Side-chain replacements in a minibinder against a Bacillus DUF3892 protein

The target is a DUF3892 domain-containing protein from Bacillus.

Target sequence: MEVEYLVGVQKNAFGEIMNFQTSSGRIISYRKAVQEIEDGLLSGYDLIPSHQSLPRIHAINMDNGLMNELPPF

Starting binder sequence: SLLRRTRRRLSFFQDIANLLVRLVNRAQRIEARIPKGDRRGQRRIGIIPIILTISQEIVAAIIDKLDDLVRALEAQ

Folding the sequences together gives this model.
Amino acid sequence: MEVEYLVGVQKNAFGEIMNFQTSSGRIISYRKAVQEIEDGLLSGYDLIPSHQSLPRIHAINMDNGLMNELPPF
Amino acid sequence: SLLRRTRRRLSFFQDIANLLVRLVNRAQRIEARIPKGDRRGQRRIGIIPIILTISQEIVAAIIDKLDDLVRALEAQ
């Protein structure tokens, strides 16, 4: 059923990712994307610890793994 | 078909999400244009960054609640 991946990003004025679009077309916050990766609902990502309150999302099977490279929506 | 119905619901919620992001970006660009001296001349210089941070957290919560609603409707 049910495993998805991230296909797009919305960024704030500082270039930081606020929201993702999923492969089914859902729009979720960065925080919820982290939660869904932990829950196994989003496949193909690692969570990399950071000094900030939320870990960095890293795509295992993308070029650089950088989420900032996803197309804007 | 199934794809068409999903696209229609997501278009409505996507419009709401885009509006909220644009409001955050507009507020951030306005704050970035305030000269440092003018912000120090206002007694509440520290309040503007706090308000902007809260606004982004509120938008994230709204986005996630909208996602919860869409998923609940699709489960029916």

All structures and changes in binding described here are predictions, not measurements.

The first variant combines V21→G in binder helix 1 with I50→T in helix 2. V21 rests against target M18, while I50 has no consistent partner. Predicted binding is stronger, and this becomes the working design. Both new residues only graze the target, but the binder shifts: its A17 backbone replaces N18 in hydrogen bonding to target Q10, V24 and P49 gain packing on target N12 and A13, and bonds to the target K11 and A13 backbone are lost. The gain may come from this repositioning.

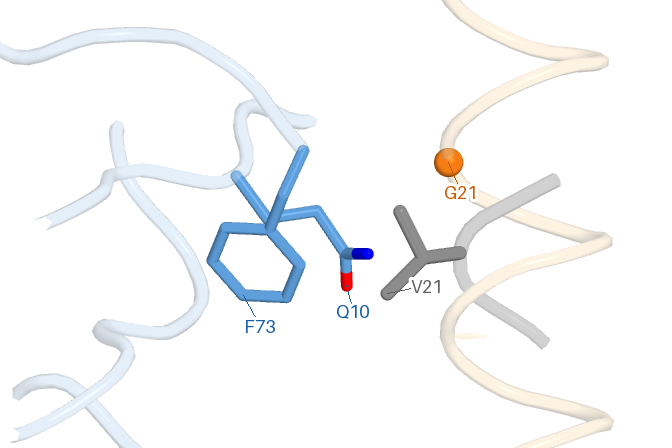
V21→G near target Q10 and F73, with the old binder laid onto the new pose (old side chain gray, new orange, target residues blue). Each close-up shows one of several predicted models, with close polar atoms joined by dashes; the discussion ignores those that don't recur across predictions.

D67→Y replaces a helix 2 aspartate that forms a salt bridge with target R26 and lies near the like-charged target E36. The variant ranks lower. Tyrosine packs against R26, which probably does not make up for the lost charge pair.

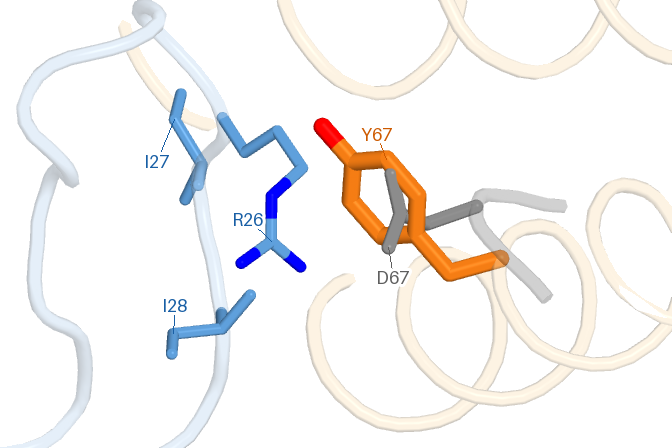
D67→Y beside target R26, I27 and I28.

D64→V and D68→E alter two helix 2 residues that meet target K32, D64 by packing and D68 by a salt bridge. D64 also hydrogen bonds to the backbone and side chain of target S29. Predicted binding is much weaker, and no reliable binding mode emerges. Valine's inability to make those hydrogen bonds is a plausible cause.

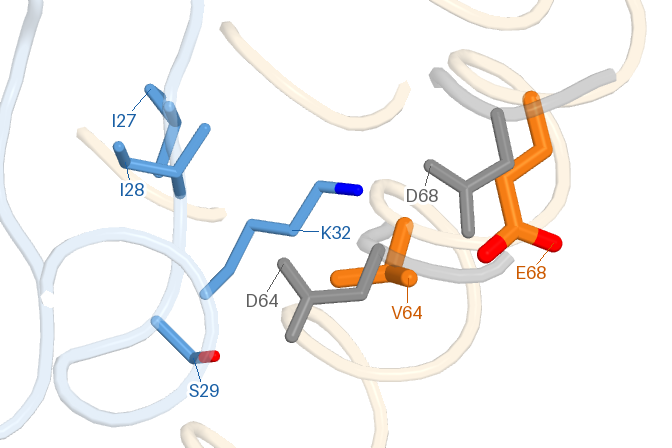
D64→V and D68→E with target I27, I28, S29 and K32.

The next variant pairs G21→S, at a glycine that skims target Q10 and F73, with D64→S, at the partner of target S29. Predicted binding is essentially unchanged, and neither replacement is kept. S21 packs against Q10, while S64 holds the bond to the S29 side chain but loses the backbone bond and target K32 packing. Gains on helix 1 may offset losses on helix 2.

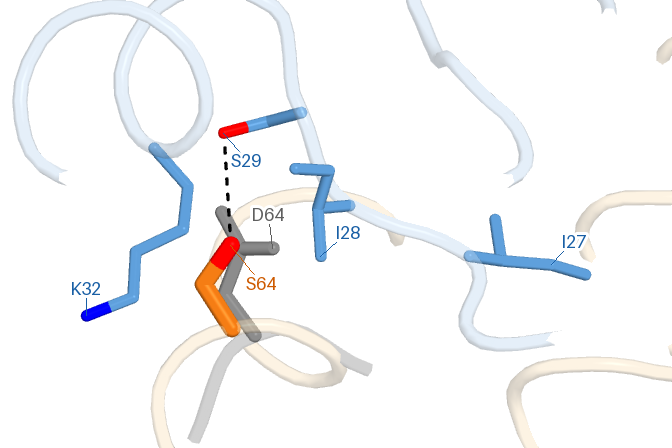
D64→S with target I27, I28, S29 and K32.

I63→E changes a helix 2 residue that lies against target I27. It is predicted to be strongly deleterious, and the binder cannot be placed with confidence. A carboxylate probably loses water against this nonpolar strand residue without gaining a partner.

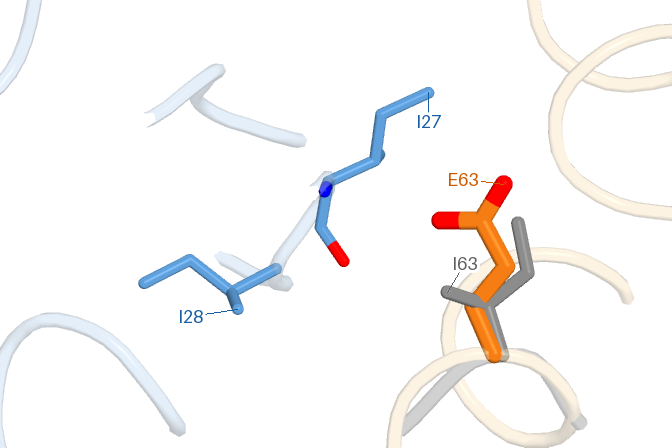
I63→E near target I27 and I28, with the variant laid onto the earlier design's pose.

Q28→R replaces a helix 1 glutamine bonded to the target N12 backbone, and D64→T again changes the partner of target S29. The pair ranks far lower. R28 packs against target A13, and T64 scarcely reaches target S29 or K32. Threonine and valine both branch near the backbone and may fit position 64 worse than serine, although none is tested alone.

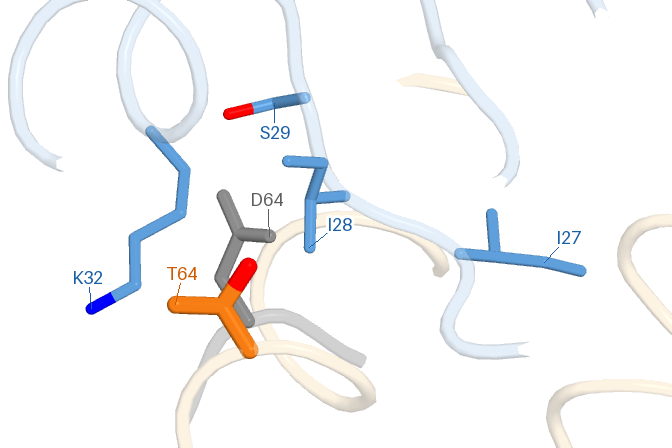
D64→T with target I27, I28, S29 and K32.

D68→E alone lengthens the side chain paired with target K32. It is predicted to be neutral and is not retained. The salt bridge survives, which points to D64→V as the likely cause of the earlier loss when the two were combined.

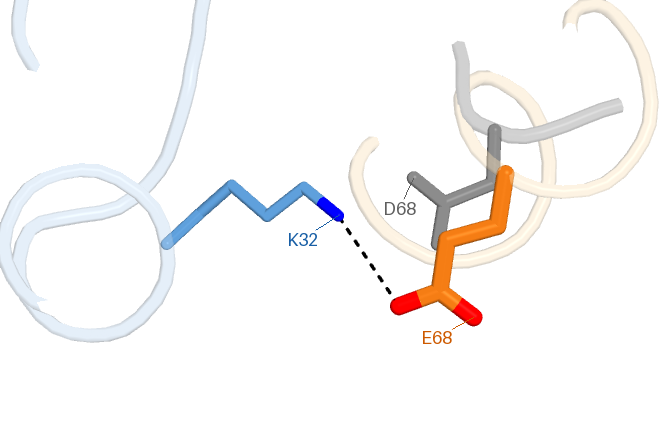
D68→E opposite target K32.

V24→E puts an acid where helix 1 packs against target loop residues N12 and A13. This is expected to reduce affinity. Glutamate keeps both contacts, while binder P49 loses its packing on A13 and binder I45 and T53 meet target F14. These contacts do not clearly explain the loss, though partly burying a charge may be costly.

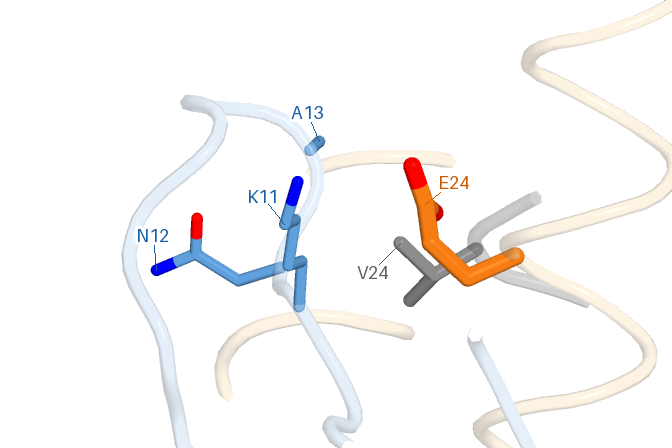
V24→E beside target K11, N12 and A13.

P49→I and D68→F replace a helix 2 proline resting on target A13 and F14 and the aspartate paired with target K32. Predicted binding is sharply reduced. No dependable pose remains to show why, and either larger hydrophobic residue could be responsible.

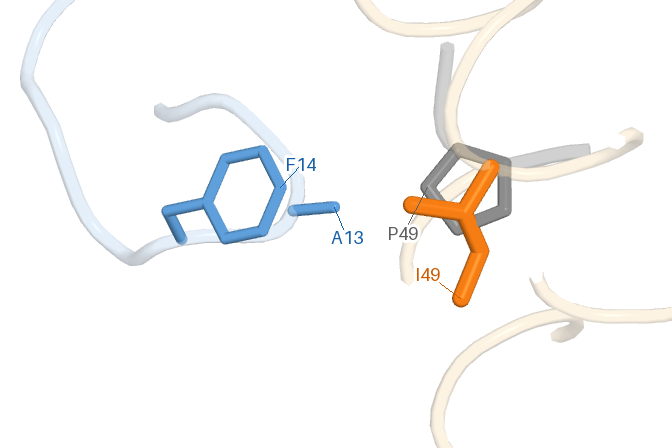
P49→I next to target A13 and F14.

Q56→R replaces a helix 2 glutamine that hydrogen bonds to the target K11 backbone and packs against target N12 and M18. The variant ranks far lower, and its placement is uncertain. This enclosed site may not accommodate a longer, charged side chain.

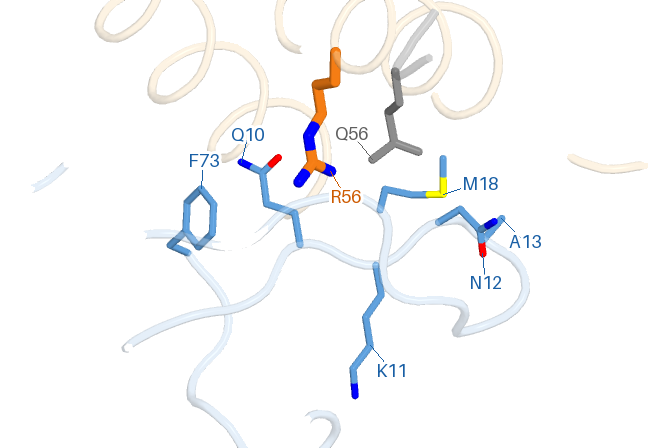
Q56→R among target Q10, K11, N12, A13, M18 and F73.

A17→I enlarges a helix 1 residue whose backbone hydrogen bonds to target Q10. Predicted binding is much stronger, and the replacement enters the working design. I17 keeps that bond and adds packing against target I27. Elsewhere, binder T53 meets target M18, Q56 bonds to target Q10, and D67 packs against target R26. Isoleucine likely covers nonpolar surface that alanine leaves open, seating both helices more closely.

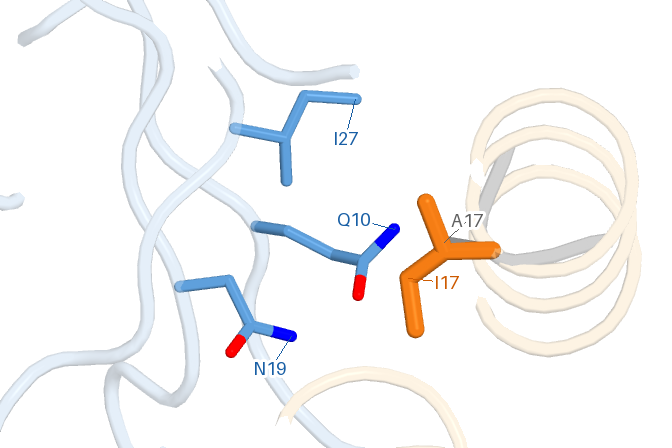
A17→I with target Q10, N19 and I27.

Q56→E and A60→D add two acids to helix 2. Q56 now bonds to target Q10 as well as the K11 backbone, whereas A60 only brushes target N19 and S29. The pair is expected to reduce affinity greatly, and no credible pose results. Glutamate lacks the amide's hydrogen bond donor, and aspartate may crowd position 60, but their effects cannot be separated.

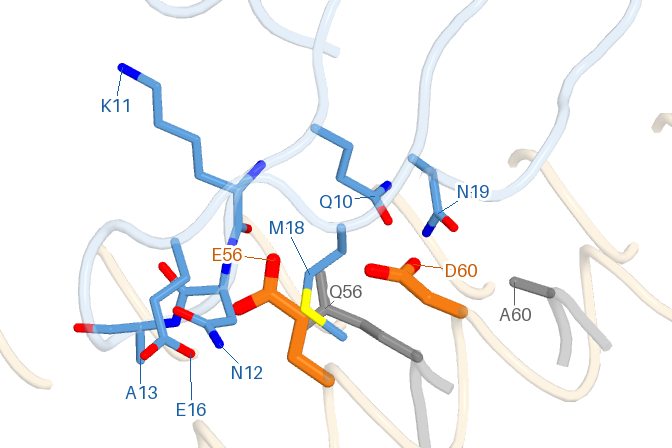
Q56→E and A60→D near target Q10, K11, N12, M18 and N19, with the variant laid onto the earlier design's pose.

G21→Q and P49→K replace the glycine near target Q10 and F73 and the proline on target A13 and F14. Predicted binding is improved, and both are carried forward. Binder Q21 packs against Q10 and bonds to the target K11 backbone, while K49 preserves the proline's contacts. Binder N18 takes over bonding to Q10 from I17 and Q56. The glutamine's reach may explain the gain, although lysine could also contribute.

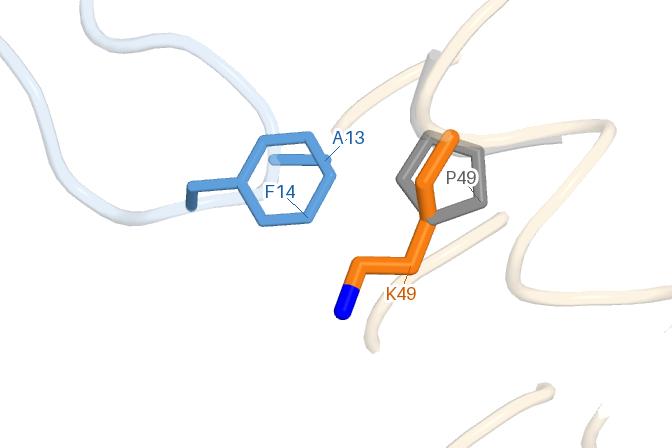
P49→K next to target A13 and F14.

N18→R changes that hydrogen bond partner of target Q10, and T50→I restores isoleucine where threonine hardly meets target F14. The variant ranks about level, so the working design stands. R18 only grazes target Q10, Q21 and I27, while I50 packs against F14. The lost bond and added packing may cancel.

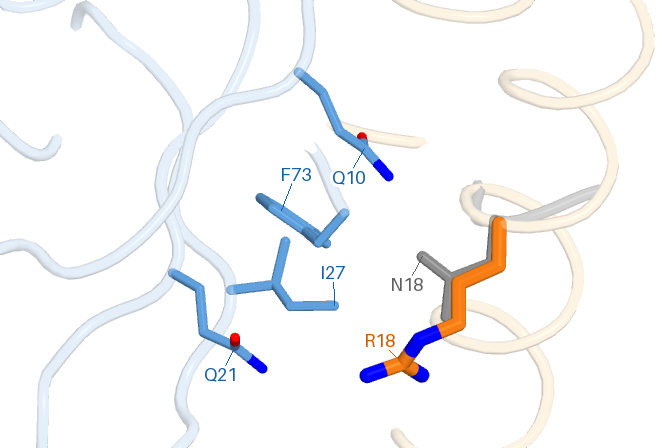
N18→R with target Q10, Q21, I27 and F73.

V24→T and E57→I alter the valine on target N12 and A13 and a helix 2 glutamate lying against target M18. Together they are predicted to be neutral, and neither is adopted. T24 keeps the loop contacts, probably because it resembles valine in shape. I57 largely loses M18, suggesting that this contact contributes little.

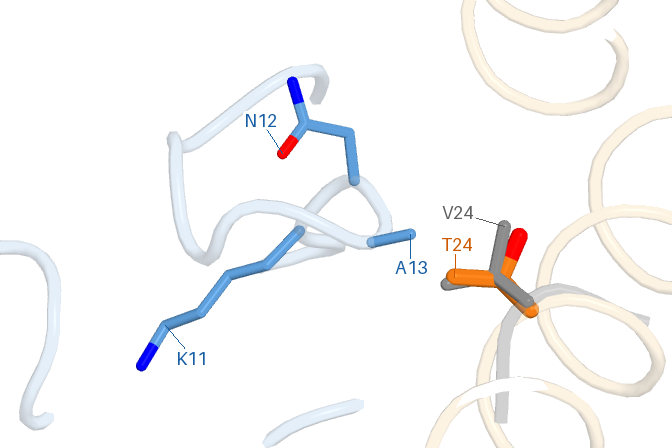
V24→T beside target K11, N12 and A13.

I63→A and D68→G trim the residues that engage target I27 and K32, respectively. Predicted binding is about the same, and the working design is retained. Both the packing and the salt bridge disappear, so neither seems essential here, perhaps because binder I17 also covers I27. The earlier I63→E penalty therefore more likely reflects added charge than lost bulk.

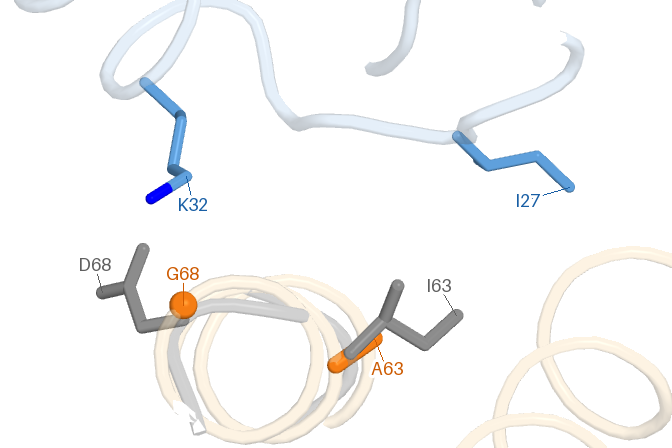
I63→A and D68→G with target I27 and K32.

Q28→S shortens a glutamine that now packs against target A13 and bonds to its backbone. Predicted binding is effectively unchanged, and the replacement is set aside. Serine makes no lasting contact, implying that these interactions are dispensable.

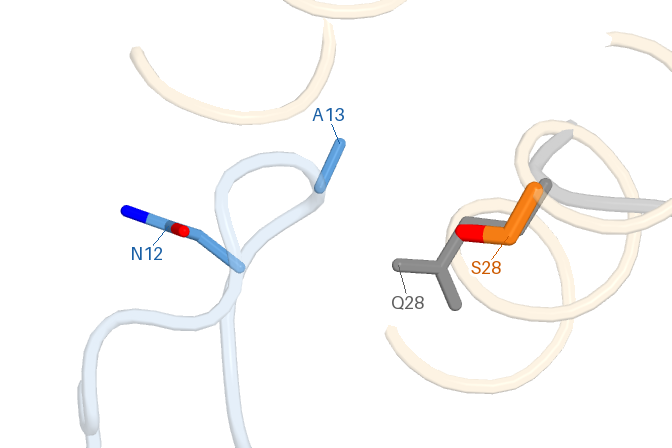
Q28→S near target N12 and A13.

The best design overall carries A17→I, V21→Q, P49→K and I50→T. It ranks far higher than the starting binder, and its interface is predicted with confidence.

Final binder sequence: SLLRRTRRRLSFFQDIINLLQRLVNRAQRIEARIPKGDRRGQRRIGIIKTILTISQEIVAAIIDKLDDLVRALEAQ

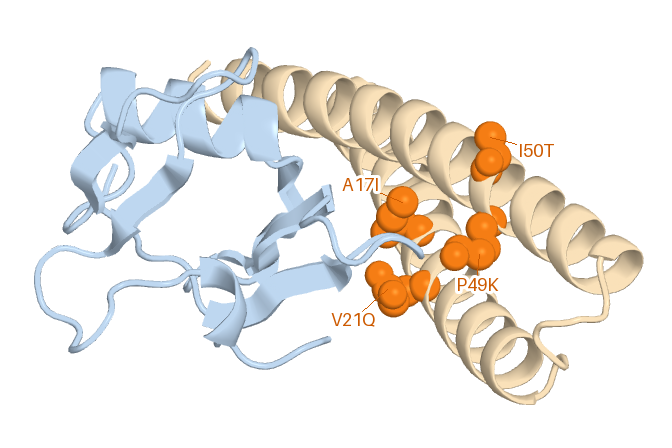
The final complex, with the target pale blue, the binder pale orange and side chains that differ from the start as orange spheres.

On binder helix 1, the predictions favor isoleucine at position 17 against target I27, the clearest single gain. They also favor glutamine at 21, reaching target Q10 and the K11 backbone, in combination with lysine at 49 on target A13 and F14. A compact, uncharged residue at 24 suits the target N12 and A13 loop. On helix 2, they favor glutamine at 56 against target N12 and M18, aspartate at 64 bonded to target S29, and aspartate at 67 paired with target R26.

Binder positions 28, 57, 63 and 68 can give up contacts at little predicted cost. The predictions argue against glutamate at 24 or 63, arginine at 56 and tyrosine at 67. With less certainty, because the evidence comes from paired replacements, they also disfavor valine or threonine at 64, acids at 56 and 60 together, and isoleucine at 49 combined with phenylalanine at 68.